User: A lysine on one loop of this bacterial DUF3872 domain-containing protein sits between two acidic side chains of an antibody Fv. What else holds the pair together?

Target: MKSKSTFIAFAILILFFGAQCQKEFTVPEELIGVWVTDDPKYVDHPFEIKKDTLIFEQGLGYFDFDVFPIVDLEKMDEDGNTLYIIHYLIRAGRKFEFSFYYTPTEGGVIRFKNQPEMKWTKKKS

Starting Fv: VH: EVQLVESGGGLVRPGRSLRLSCTVSGFILSEYAMSWVRQAPGKGLEWISFIRDKSYGGTKEYAASVKGRFTISRDDSKNIAYLQMNSLKTEDTAVYYCTRVDEYSPFIPQFLWFGVWGQGTTVTVSS VL: DIQMTQSPSSLSASVGDRVTITCRTSQDDSDFIAWYQQKPGKAPKLLIFDTTTLYTGVPSRFSGSGSGTVFTLTISSLQPEDFAAYYCQQWYSGRATFGQGTRLEIK

Expert: Every structure and binding outcome here comes from a prediction model, not from measurement. Numbering is sequential along each chain; binder residues carry VH or VL, and the rest are the target's.

That lysine, K41, forms salt bridges with VH D53 and VH E103. In CDR-H3, VH P106 rests on Y42 and F112, while VH F107 nestles among F47, L54, F56, F98 and F112. VL D50 pairs with R91.

User: What does VL F49N + VL T51Y do?

Expert: Predicted binding is weaker. The framework ring of VL F49 lay against Y62 and F63; asparagine loses both, and the new CDR-L2 tyrosine only grazes R94. The pose shifts, and the starting Fv remains the current lead.

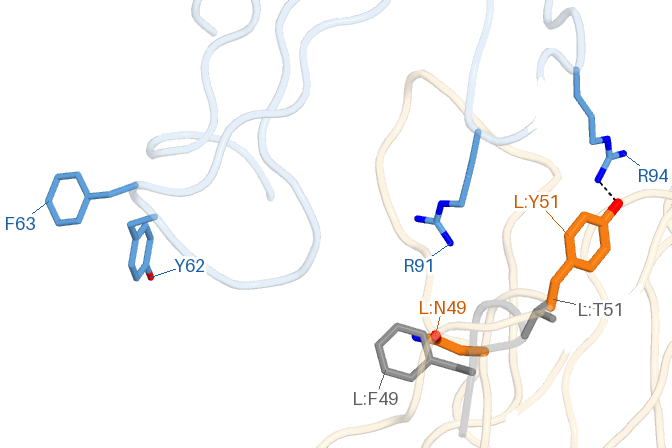
VL F49N + VL T51Y near target Y62, F63, R91 and R94, with old side chains gray, new ones orange and target residues blue. Only one of the repeated predictions is pictured each time, with dashes for its possible hydrogen bonds; some don't hold up in repeat predictions, and the text doesn't count them.

User: And VH E31G + VH Q110E + VH F111L?

Expert: This is a better predicted binder and becomes the current lead. VH E110 trades glutamine's contact with F96 for a salt bridge to R94, a plausible source of the gain. Glycine loosens the CDR-H1 contact with K41, and VH 111 stays off the target. The pose shifts, adding CDR-H3 contacts with D66, F68 and Y88.

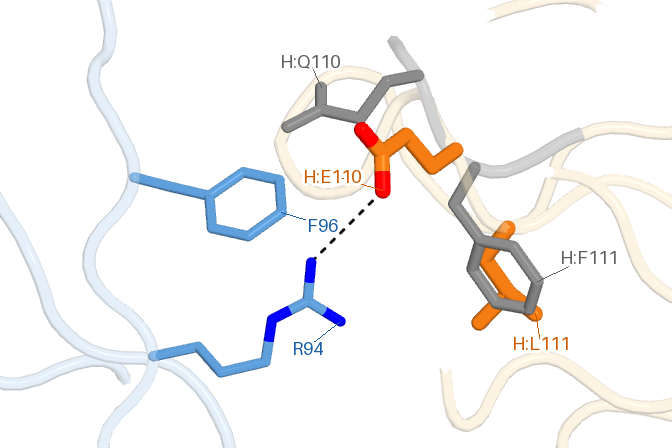
VH Q110E + VH F111L with target R94 and F96.

User: What about VL F32R + VL D50S?

Expert: Predicted binding is far weaker, with no reliable pose. VL F32 lay against I90 and R91, and VL D50 paired with R91. Removing the acid and adding a positive charge nearby probably suits that arginine badly.

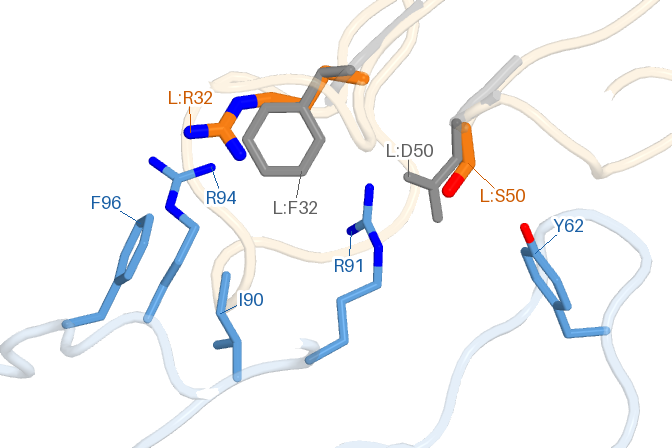
VL F32R + VL D50S laid onto the earlier pose, near target I90, R91 and R94.

User: How does VH D53Q + VH S105Y + VL F49I fare?

Expert: It is expected to reduce affinity. The tyrosine reaches beyond serine's partner F56 to Y42, H45, F47 and W120, and the isoleucine meets Y62. But neutral glutamine gives up the K41 salt bridge, and the shifted pose loses hydrogen bonds to K41, Y42 and Q115. Extra packing apparently cannot compensate.

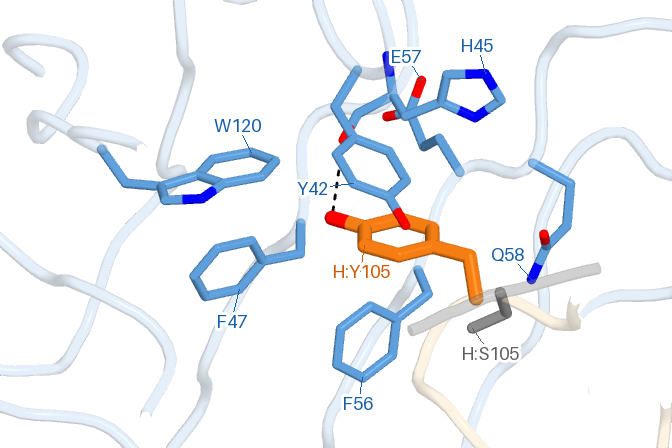
VH S105Y among target Y42, H45, F47, F56 and W120.

User: And VH I28T + VH L29F, in CDR-H1?

Expert: Predicted binding is about the same, so the current lead stands. Neither position holds a steady contact before or after, although VH E110 loses its bridge to R94.

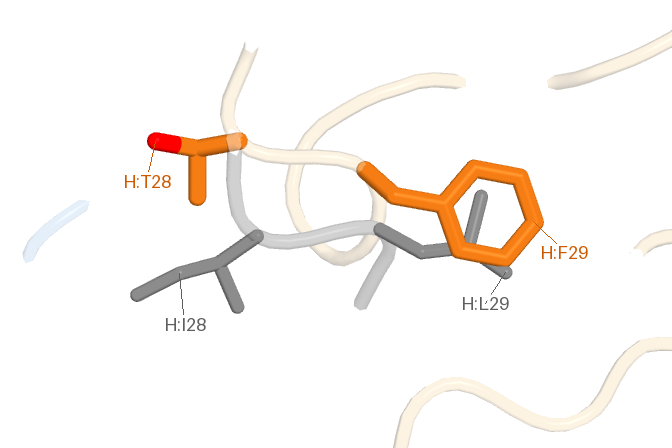
VH I28T + VH L29F, with no target residue close enough to draw.

User: What comes of VH S105A + VL T53L?

Expert: The design is a poorer predicted binder. Alanine touches F56 as serine did, and VL 53 stays clear of the target. VL D31 gains a salt bridge to R94, but VH F107 slips from F47 and F112, and VH I108 from I90, which may cost more.

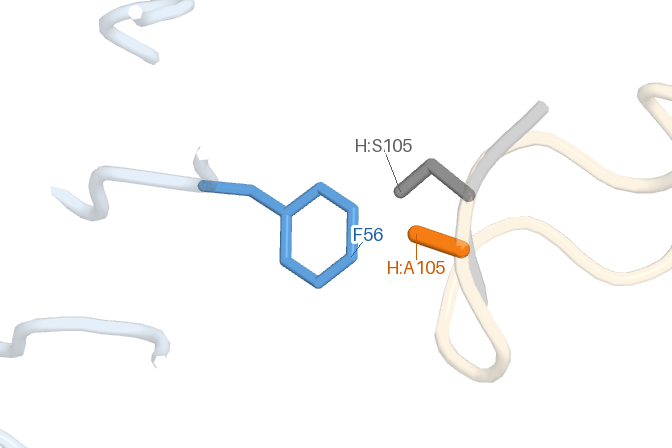
VH S105A beside target F56.

User: What about VH S55T + VH Y104K?

Expert: Expected affinity is essentially unchanged, and neither is kept. In CDR-H2, threonine retains serine's hydrogen bond to Q115, loses the one to K41 and touches M118. Lysine replaces tyrosine's hydrogen bond to D66 with a salt bridge, perhaps an even trade.

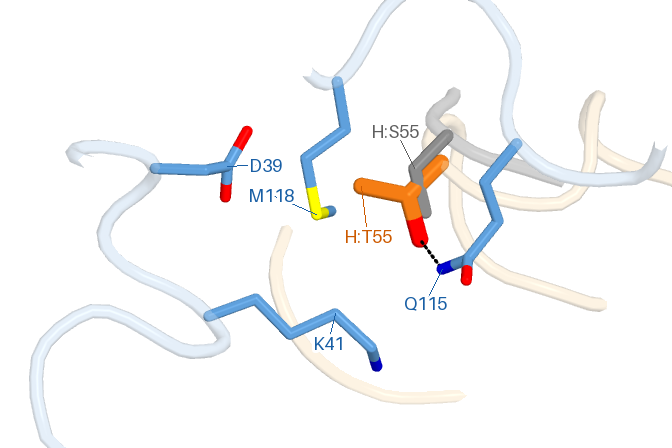
VH S55T near target D39, K41, Q115 and M118.

User: And VH P106L + VH I108A?

Expert: These are expected to reduce affinity sharply, and no dependable pose emerges. Proline fitted against Y42, F56 and F112, and isoleucine covered F68 and I90. Losing proline's rigidity and isoleucine's bulk may unseat the loop.

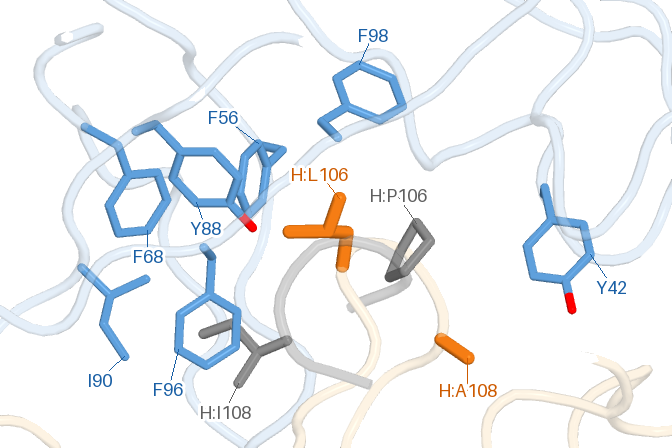
VH P106L + VH I108A with target Y42, F56, F68 and I90.

User: How about VH S55E + VH Y56A + VH F107W?

Expert: This is a much poorer predicted binder, and its placement is uncertain. VH S55 and VH Y56 both hydrogen-bonded to Q115, while VH F107 filled the hydrophobic pocket. Tryptophan may be too large there, but three simultaneous replacements obscure the cause.

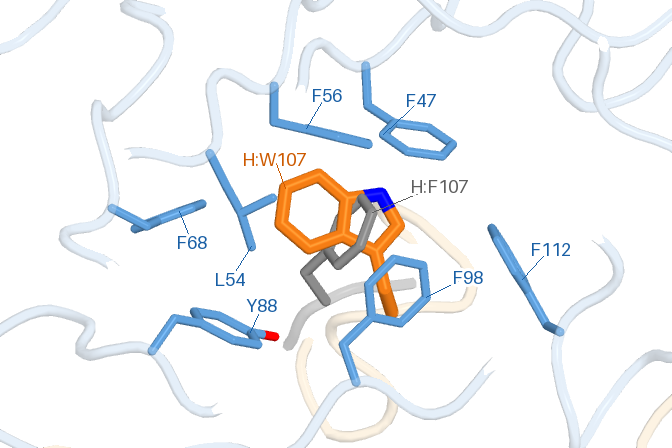
VH F107W among target F47, L54, F56, F98 and F112.

User: What does VH E103G + VH S105G + VL D31Q do?

Expert: Predicted binding is far weaker, without a trustworthy pose. VH E103 held K41 and Y42, VH S105 touched F56, and VL D31 only brushed R91 and R94. The glycines remove a key charge and probably make CDR-H3 too flexible.

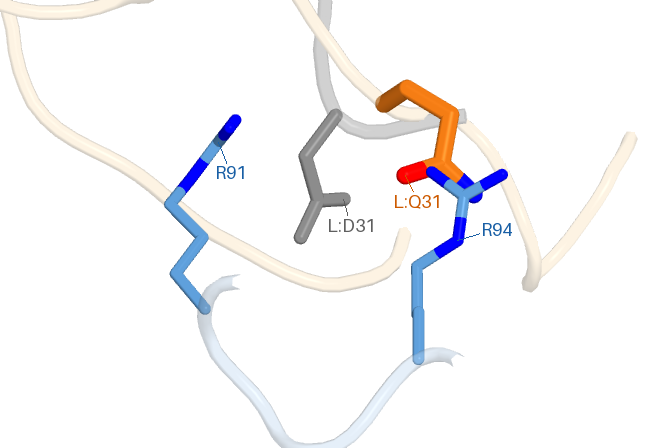
VL D31Q laid onto the earlier pose, near target R91 and R94.

User: And VH L29F + VH G31S?

Expert: The pair is expected to enhance affinity, giving a new current lead. Serine rests against K41, which glycine hardly reached. VH F29 makes no steady contact and appeared in an earlier neutral design, so serine is the likelier contributor.

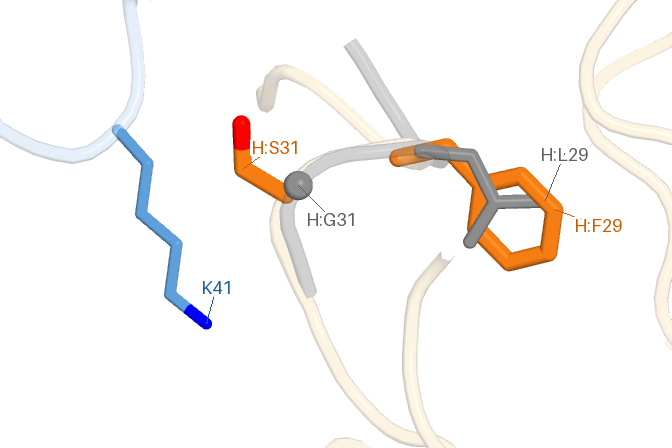
VH G31S + VH L29F near target K41.

User: What about VH I28L + VH A33G?

Expert: Predicted binding is stronger, and both carry forward. Leucine reaches P40, a nonpolar contact isoleucine lacked. VH 33 stays off the target, though glycine might let the loop settle. VH S31 gains a backbone hydrogen bond to K41, while CDR-H2 loses bonds to K41 and Q115.

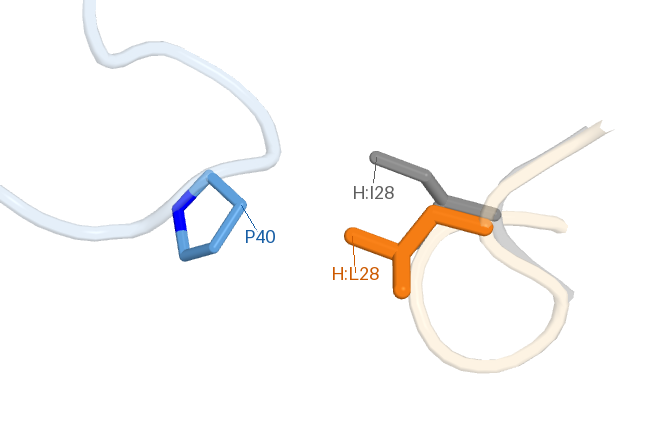
VH I28L beside target P40.

User: How does VH S55R + VL S30A fare?

Expert: It is a far poorer predicted binder. Arginine keeps contact with Q115 and pairs with D39, but brings positive charge close to K41, whose bridge to VH D53 disappears. That repulsion probably matters more than alanine losing serine's faint touch on R94.

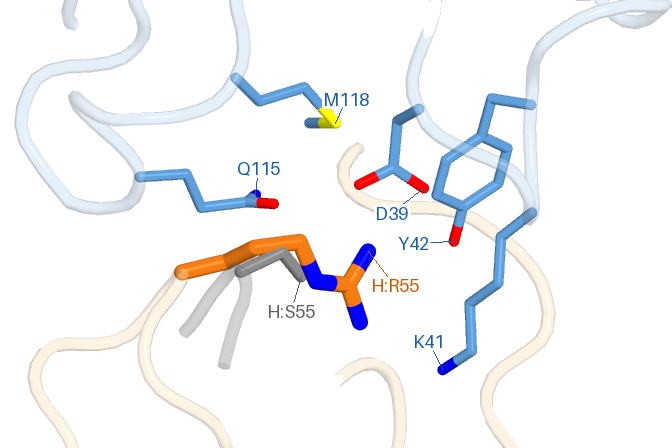
VH S55R near target D39, K41 and Q115.

User: And VH P106G + VH I108M?

Expert: These are expected to reduce affinity greatly. Glycine leaves Y42 and F112 and only skims F56 and Y88, while methionine moves from F68 and I90 to Y42. The shifted pose breaks the VH D53 and VH E110 salt bridges, suggesting that this loop positions distant contacts too.

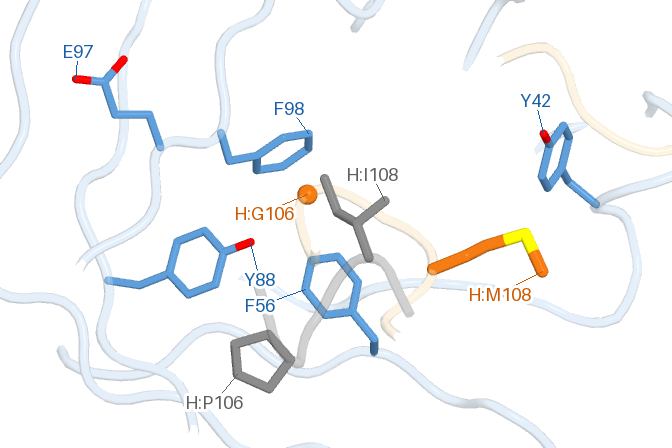
VH P106G + VH I108M near target Y42, F56 and Y88, with the old binder laid onto the new pose.

User: What comes of VL F32W + VL D50E?

Expert: Predicted binding is weaker. Tryptophan keeps I90 and adds F96, but glutamate loses aspartate's salt bridge to R91. The charge is identical, so geometry probably matters.

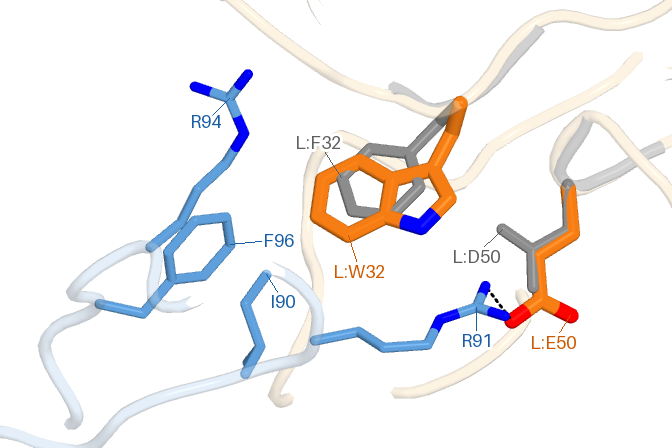
VL F32W + VL D50E with target I90, R91 and F96.

User: What about VH S55H + VL D31T?

Expert: This better predicted binder takes over as the current lead. Where serine bonded to Q115, histidine bonds to D39 and packs against K41, Q115 and M118. Being largely neutral, it plausibly avoids arginine's repulsion. Threonine drops only marginal contacts with A92 and R94.

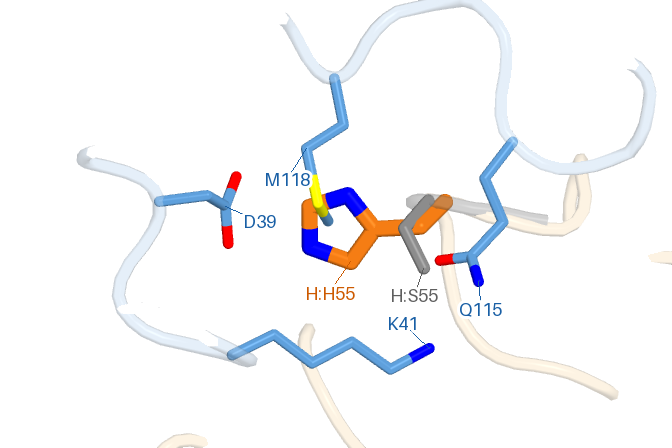
VH S55H among target D39, K41, Q115 and M118.

User: And VH P106A + VL F49G?

Expert: Predicted binding is much weaker. Alanine keeps Y42 and F112 but loses F56; glycine just brushes F63, where phenylalanine had no steady contact. The pose shifts, pulling VH F107 off F68 and Y88. Lost loop rigidity is again a possible cause.

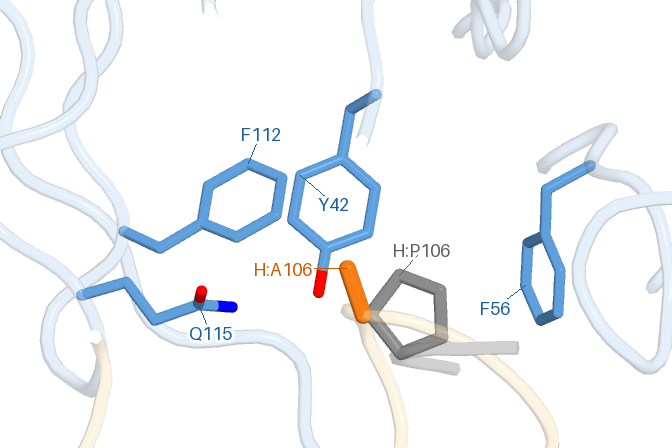
VH P106A near target Y42, F56 and F112.

User: Which design is best overall, and what does this target want?

Expert: The design that added VH S55H + VL D31T is best, a far better predicted binder than the start, with a confidently modelled interface.

Final Fv: VH: EVQLVESGGGLVRPGRSLRLSCTVSGFLFSSYGMSWVRQAPGKGLEWISFIRDKHYGGTKEYAASVKGRFTISRDDSKNIAYLQMNSLKTEDTAVYYCTRVDEYSPFIPELLWFGVWGQGTTVTVSS VL: DIQMTQSPSSLSASVGDRVTITCRTSQDDSTFIAWYQQKPGKAPKLLIFDTTTLYTGVPSRFSGSGSGTVFTLTISSLQPEDFAAYYCQQWYSGRATFGQGTRLEIK

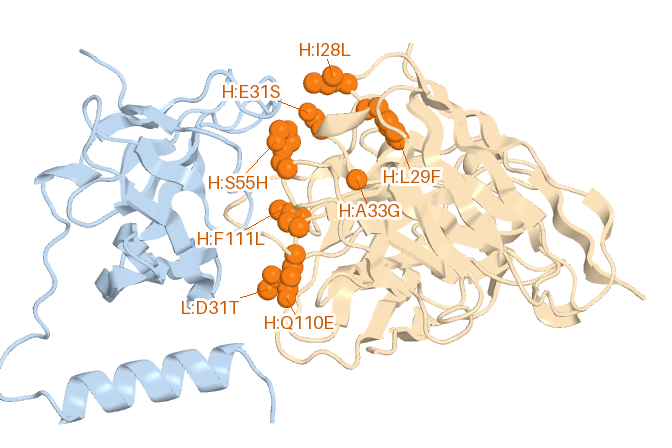
The final complex, with the target pale blue, the binder pale orange and side chains that differ from the start as orange spheres.

The predictions favor a hydrophobic CDR-H3 core: proline at VH 106 against Y42, F56 and F112, phenylalanine at VH 107 in the pocket, and isoleucine at VH 108 over F68 and I90. Around it they favor acids facing the target's positive charges: VH D53 and VH E103 at K41, VH E110 at R94, and the short VL D50 at R91. At the rim, they favor VH L28 on P40, VH S31 on K41, VH H55 between D39 and Q115, and VL F32 on I90.

They disfavor positive charge near K41 or R91, removing the acids that form those salt bridges, and replacing VH P106 or VH S105. Since replacements always came in groups, each single-position preference remains an inference.